An exposed β-strand poses a particular chemical problem: its backbone offers hydrogen bonds to almost any strand that lines up beside it, so a specific partner must also fit the side chains around it. The target here, Transcription regulator AsnC/Lrp ligand binding domain-containing protein, presented such a strand next to a helix, with charged, polar and nonpolar groups close together. All structures and binding effects described here were computed rather than measured.

The target sequence, possibly a single domain of the protein, was: MNCIFIQVRCRPGKTYEVADRIYEKEVVSELYSTSGEYDLLAKIYVPKGEDVGKYVNAIFVDIPDVDRTLTTLTFHAF

The starting design was an 84-residue minibinder: SNQVYRMPLVVEDEDGELVSYSIIVEIDPDGNISVRAENAALVPEADVERNLAEMLERLGIDAEVEVEPSDSEDPFRVRVRPRQ

The two are predicted to dock like this:
């Protein structure tokens, strides 16, 4: 399974800046602003054989103003 | 920042009914790992242990898994020990 969804909580007032940084990584299939506990929702395809944890960490390690991420793993696309 | 991973799962219980649950792995900034299962009260302990092991492998975490029943709202207590 190669698709994951990442919800991102950003420092207040920094959502657009964080979104730009994520988009610049050129890994995002879809990226949306959301309301609630998290500010952004990203859909990302992880290359087959990659460790999901390493892949996600590499995206966010150098992006400032990210308070928390929640990655939902998937098994099956219907 | 804290990184949280959730794996939603579906299994059959003893009566053939489908039960959905989730395994949650949280990694704090210091690299400490905590694990819990949500909605797993009727899920066999062995299913949780097997699926957690698969989840940790997909996340690139090399650790031993021990699953113990719990009386809390999280019906399983999970102990993760990094391999030497």
């Amino acid at each position: 399974m190669n698709c994951i969804f990442i919800q991102v909580r950003c420092r207040p007032g920094k959502t657009y800046e964080v979104a730009d940084r994520i988009y610049e990584k050129e890994v995002v299939s879809e990226l949306y602003s959301t309301s609630g506990e998290y500010d952004l929702l990203a859909k990302i395809y992880v290359p087959k054989g990659e460790d999901v944890g390493k892949y996600v960490n590499a995206i966010f390690v150098d992006i400032p103003d990210v308070d928390r991420t929640l990655t939902t793993l998937t098994f099956h696309a219907f | 920042s804290n990184q949280v991973y959730r794996m939603p799962l579906v299994v059959e219980d003893e009566d053939g009914e489908l039960v959905s649950y989730s395994i949650i792995v949280e990694i704090d900034p210091d690299g400490n790992i905590s694990v819990r299962a949500e909605n797993a009260a009727l899920v066999p302990e062995a299913d949780v242990e097997r699926n957690l092991a698969e989840m940790l492998e997909r996340l690139g975490i090399d650790a031993e898994v021990e699953v113990e029943p719990s009386d809390s709202e999280d019906p399983f207590r999970v102990r993760v020990r990094p391999r030497q």

In the starting model, binder residues N2, V4 and R6 paired their backbone with that of target T69, T71 and L73. A binder helix brought M55 against target L73 and placed R58 and L59 beside target V52 and G53, while binder E26 formed a salt bridge with target R68. Each step made one or more replacements in the current lead, the best binder design up to that point.

The first step combined S1V with P8I, and predicted affinity decreased. Binder S1 had rested against target V66 and D67, and P8 against target T72. The variant could not be placed reliably on the target, so its contacts were unknown and neither replacement could be singled out. Both were dropped.

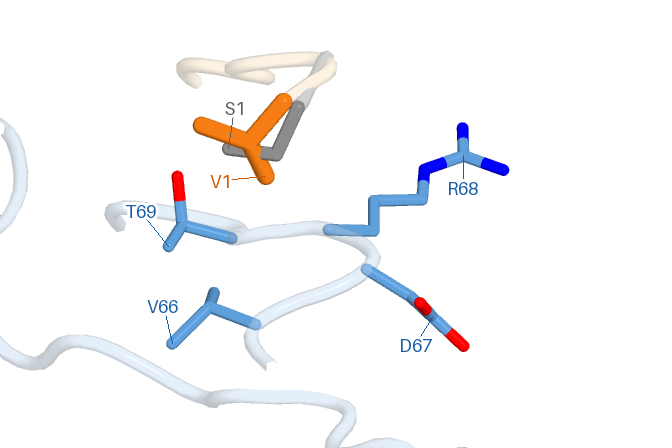
S1V is shown with the old side chain in gray, the new one in orange, and target V66, D67, R68 and T69 in blue. Throughout, dashed lines are the polar contacts of just the one model drawn; the text goes by what most predictions agree on, which may be fewer bonds.

E26D left predicted affinity about the same. Aspartate is a methylene shorter than glutamate but carries the same charge, and it preserved the salt bridge to target R68. The long, flexible arginine could apparently meet a carboxylate at either reach. The current lead kept E26.

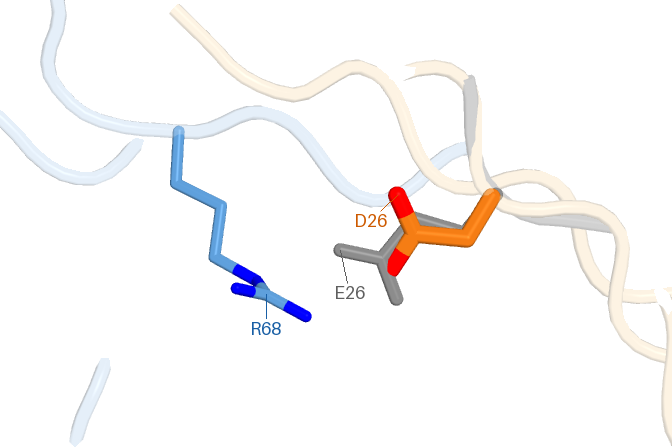
E26D is shown with target R68.

With R58L, predicted affinity was also essentially unchanged. In the binder helix, arginine had hydrogen-bonded to the backbone of target T74. Leucine gave up that bond and gained nonpolar contact with target V52, while the backbone hydrogen bond to V52 persisted. The loss and gain may have offset each other, and the replacement was not adopted.

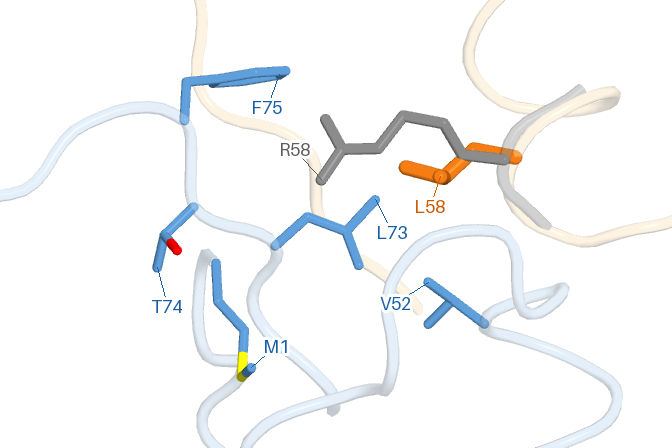
R58L appears among target M1, V52, L73, T74 and F75.

Predicted affinity decreased with Q3I. Glutamine, on the binder's pairing strand, had made a hydrogen bond to target N57, which an isoleucine side chain cannot do. That loss was a possible cause, but the modelled complex was too uncertain to show what isoleucine did instead. The starting design remained the current lead.

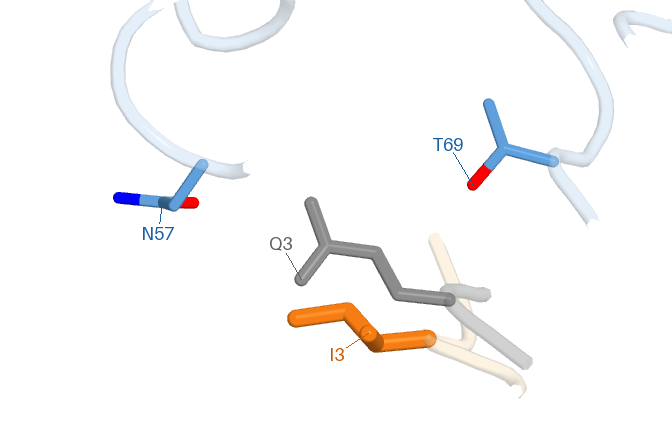
Q3I is drawn beside target N57 and T69.

The next step, R58I, increased predicted affinity. Isoleucine lost the bond to target T74, kept the backbone bond to V52, and lay against both V52 and F75. Elsewhere, binder Q3 gained packing against target N57, and binder L9 lost contact with target F75. Since leucine had brought no gain here, nonpolar character alone seemed insufficient; the β-branched shape of isoleucine probably fitted this patch better. R58I was carried forward.

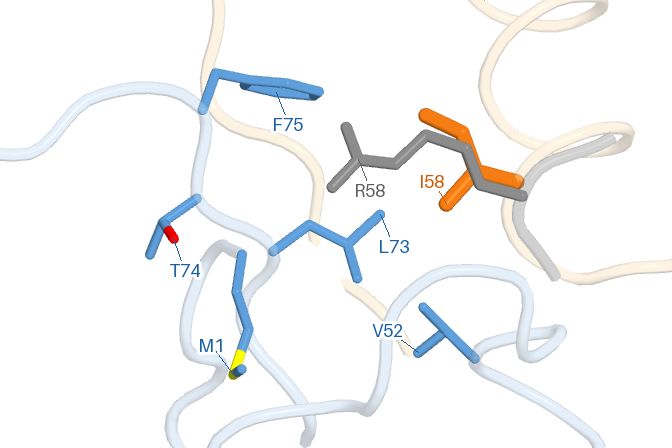
R58I appears among target M1, V52, L73, T74 and F75.

Together, S1N and V4Y decreased predicted affinity. At the binder's N-terminus, asparagine retained contact with target V66 but not D67. Tyrosine preserved valine's backbone bonds to target T69 and T71 and lay against R68 and L70, but the salt bridge from binder E26 to target R68 disappeared. The large ring may have disturbed that arginine, although the two replacements were not separated. Neither was kept.

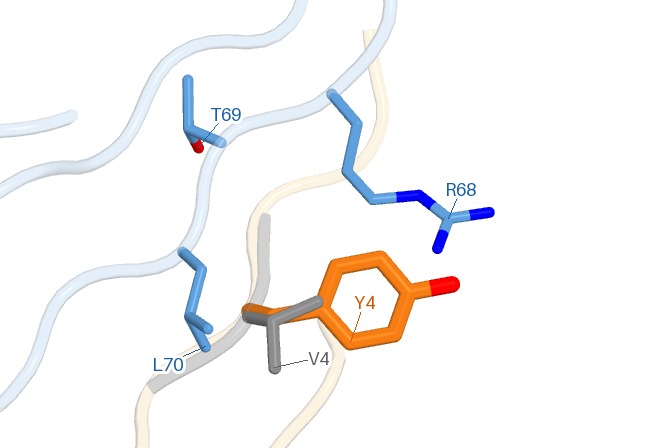
V4Y is shown alongside target R68, T69 and L70.

Q3H and F76Y came next, and predicted affinity increased. Binder position 3 exchanged its contacts with target N57 for packing against F60 and T69 and a hydrogen bond to T69. Histidine plausibly suited this mixed surface because its ring is both aromatic and able to form hydrogen bonds. Binder position 76 had no persistent target contact as either residue, yet an indirect contribution could not be excluded. Both replacements joined I58 in the current lead.

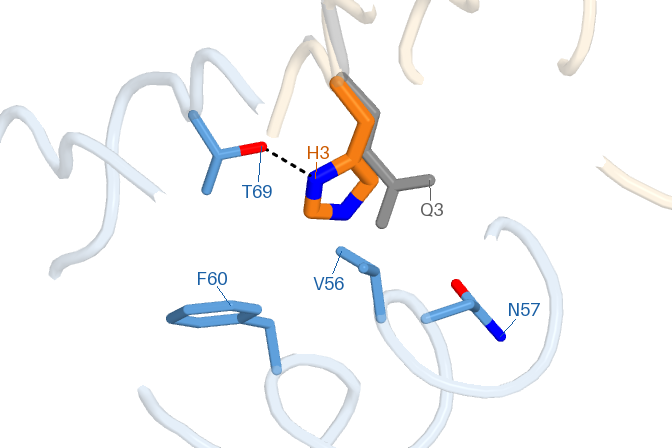
Q3H is drawn with target V56, N57, F60 and T69.

Pairing E26L with L59F produced a large decrease in predicted affinity. Leucine removed the charge that binder E26 had offered target R68. Phenylalanine added bulk where binder L59 had fitted against target V52 and made a backbone bond to G53. Either could have been costly, but no dependable bound arrangement emerged to distinguish them, and the pair was discarded.

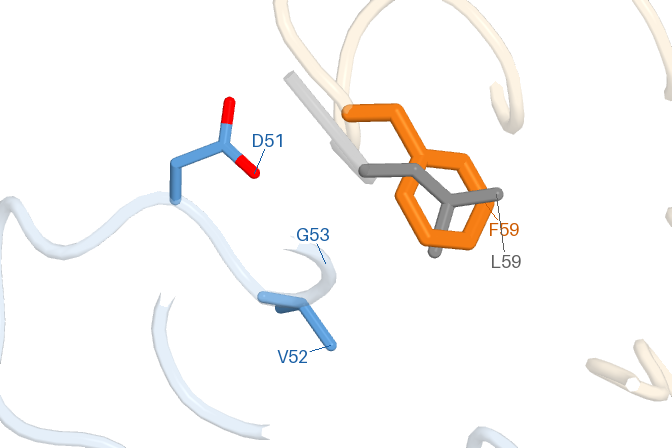
L59F is shown near target D51, V52 and G53.

Predicted affinity also decreased sharply with V4H and L59T. Histidine maintained the contacts of binder V4 and added a hydrogen bond to the backbone of target T69. Threonine held the backbone bond to target G53 but touched L73 in place of V52. Binder S1 lost target D67, and the salt bridge from binder E26 was broken. An added hydrogen bond was thus no guarantee of a better design, and the current lead stood.

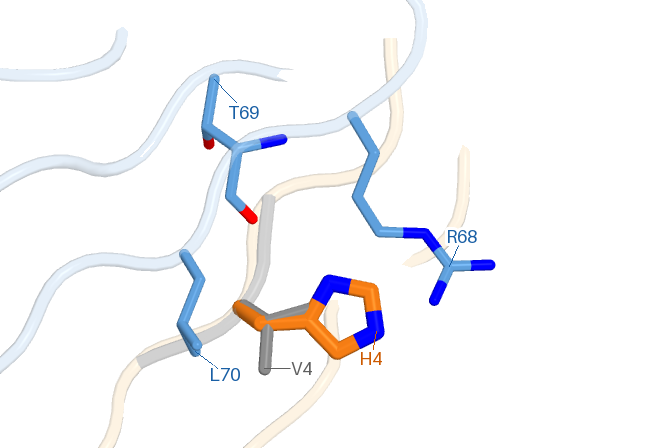
V4H appears beside target R68, T69 and L70.

When V4M was combined with L59F, the decrease in predicted affinity was again large. Methionine retained the strand pairing and contact with target L70, but not valine's contact with R68. Phenylalanine reached target V52 and L73 but lacked the backbone bond to G53. Once more, binder S1 lost target D67 and binder E26 lost its salt bridge. That bridge had now vanished with tyrosine, histidine and methionine at binder position 4, suggesting that larger residues there interfered with it, though each had come with another replacement. This pair was also rejected.

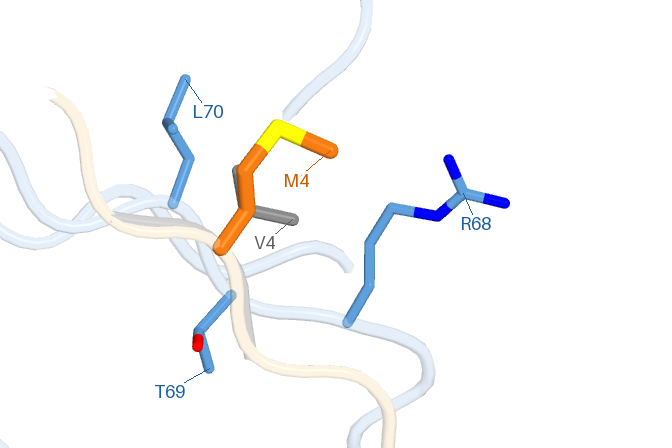
V4M is drawn next to target R68, T69 and L70.

On its own, L59M decreased predicted affinity. Methionine kept the backbone bond to target G53 but lost leucine's contact with V52. Both residues are nonpolar and similar in size, so this isolated replacement pointed to shape: branched leucine probably fitted against the target valine better than a flexible, unbranched chain. L59 stayed.

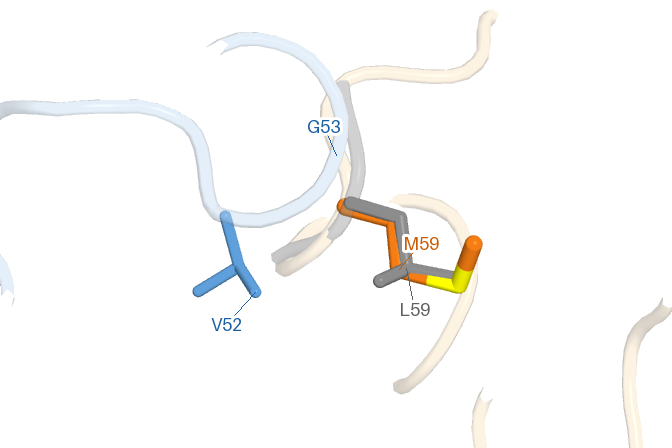
L59M is shown with target V52 and G53.

A step joining R6K and I58T led to a decrease in predicted affinity. Lysine made the same backbone bonds to target T71 and L73 as arginine, and threonine, like isoleucine, touched target V52 and bonded to its backbone. The contacts therefore did not explain the result. Placing a hydroxyl beside a nonpolar patch may have carried a cost, but lysine could also have contributed. Neither replacement was retained.

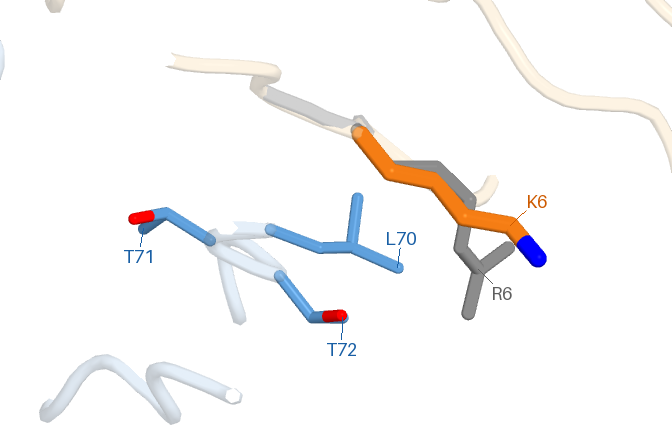
R6K appears alongside target L70, T71 and T72.

H3L with Y5L decreased predicted affinity greatly. Binder H3 had engaged target F60 and T69, while Y5, on the same face of the strand, had covered target G53, V56 and T71. The leucines removed both rings and their hydrogen-bonding groups. Flat side chains may have suited this space between the target's helix and strand, but the variant's position on the target was too uncertain to confirm it. The current lead kept both rings.

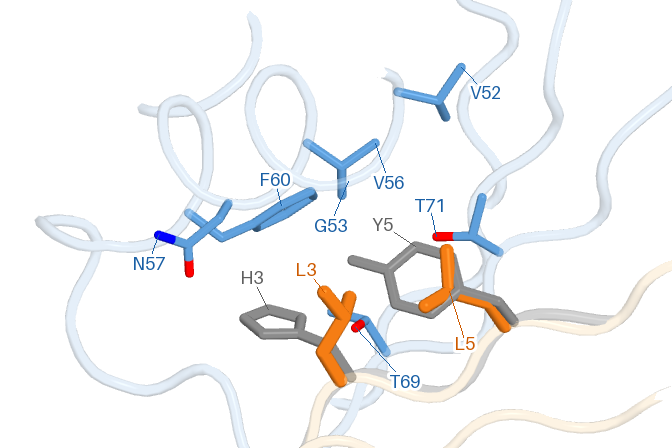
H3L and Y5L are shown with target V52, G53, V56, N57, F60, T69 and T71.

After S1Y and M55V, predicted affinity showed a steep decrease. Tyrosine added target R68 to serine's contacts with V66 and D67, whereas the short valine only grazed target L73, which methionine had reached. Binder Y5 and L59 gained contact with target L73, and binder H3 lost its packing against target T69. The shifts suggested an interface resettling less favorably, though either replacement might have driven them. Both were set aside.

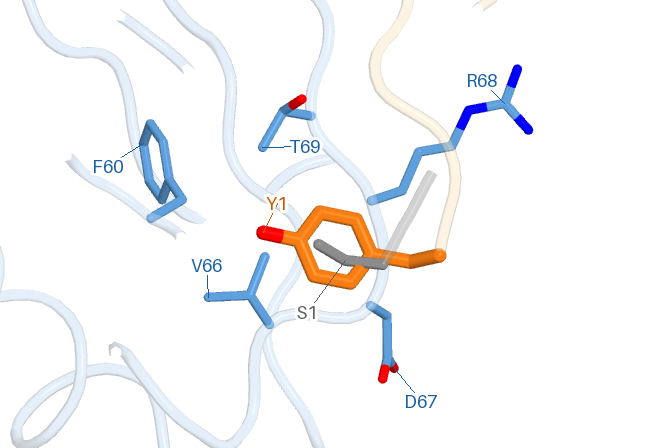
S1Y is drawn among target F60, V66, D67, R68 and T69.

V25L and V78I together increased predicted affinity. These positions, on the binder's second and fifth strands, made no lasting contact with the target before or after, so the contacts offered no explanation. Each replacement added a methylene, which might have improved packing within the binder and steadied its binding surface. The pair entered the current lead.

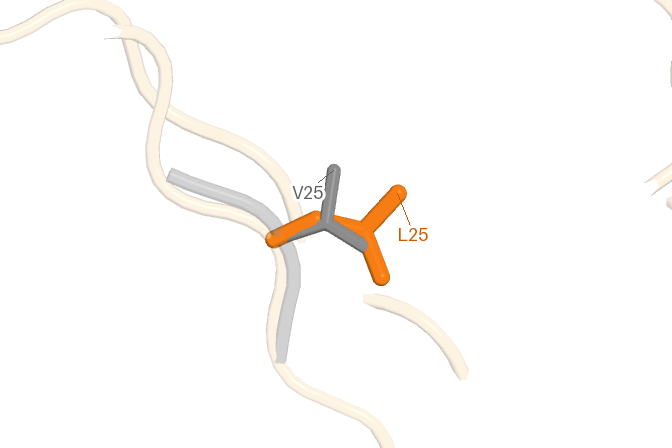
V25L is shown with no target residue near enough to be drawn.

The charge reversal R6E decreased predicted affinity. Glutamate preserved arginine's backbone bonds to target T71 and L73, leaving no lost contact to account for the outcome. Longer-range electrostatics or an effect within the binder were possible causes. R6 was retained.

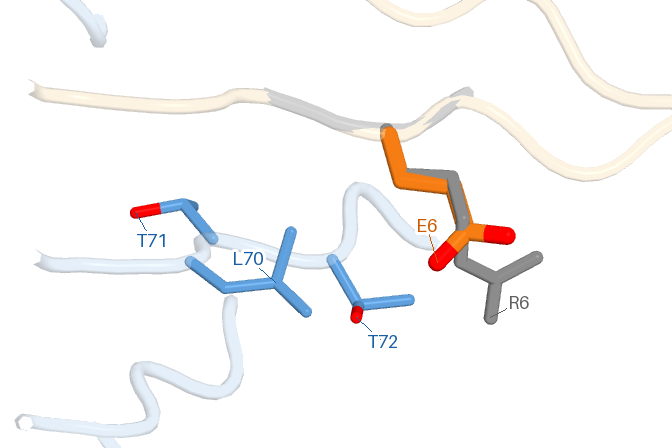
R6E is drawn beside target L70, T71 and T72.

With S1H and Y5F, predicted affinity decreased. Histidine lost serine's contact with target D67, but touched F60 and V66 and hydrogen-bonded to the backbone of F60, I63 and V66. Phenylalanine covered target G53, V56 and T71 as tyrosine had, and binder L59 gained contact with target L73. These contacts did not make the cause clear: the altered N-terminus or the missing tyrosine hydroxyl could have been responsible. Neither replacement was adopted.

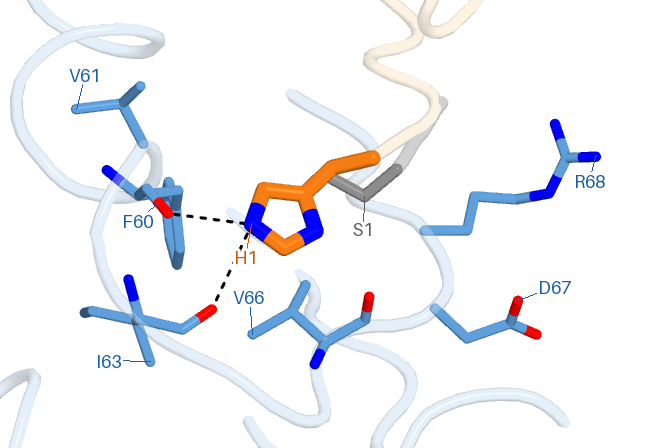
S1H appears with target F60, V61, I63, V66, D67 and R68.

The best design overall carried Q3H, V25L, R58I, F76Y and V78I. It showed a large increase in predicted affinity over the start, and its interface was modelled with confidence.

Its sequence was: SNHVYRMPLVVEDEDGELVSYSIILEIDPDGNISVRAENAALVPEADVERNLAEMLEILGIDAEVEVEPSDSEDPYRIRVRPRQ

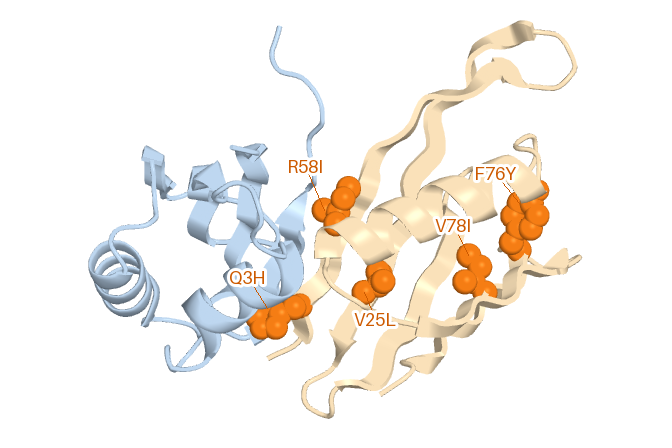
The final complex is shown with the target in pale blue, the binder in pale orange, and side chains that differ from the start as orange spheres.

Against this target, the predictions favored a binder strand whose positions 2, 4 and 6 paired with the backbone of target T69, T71 and L73. Along it, they favored small serine at 1, a hydrogen-bonding histidine ring at 3 beside target F60 and T69, compact valine at 4 and tyrosine at 5, although these preferences came from paired replacements. Arginine was preferred to glutamate at 6, and binder M7 and P8 continued the interface over target T72, L73 and F75. At binder position 26, either acidic residue served to meet target R68.

In the binder helix, the predictions favored nonpolar side chains of particular shapes: methionine at 55 to reach target L73, isoleucine at 58 against target V52, L73 and F75, and leucine at 59 against target V52. Away from the interface, they favored L25 and I78 as a pair, while Y76 was never separated from H3. They disfavored designs with aliphatic residues at 3, bulkier residues at 1 or 4, or any of the tested alternatives to leucine at 59, as well as those that lost the salt bridge to target R68, even when new contacts appeared elsewhere.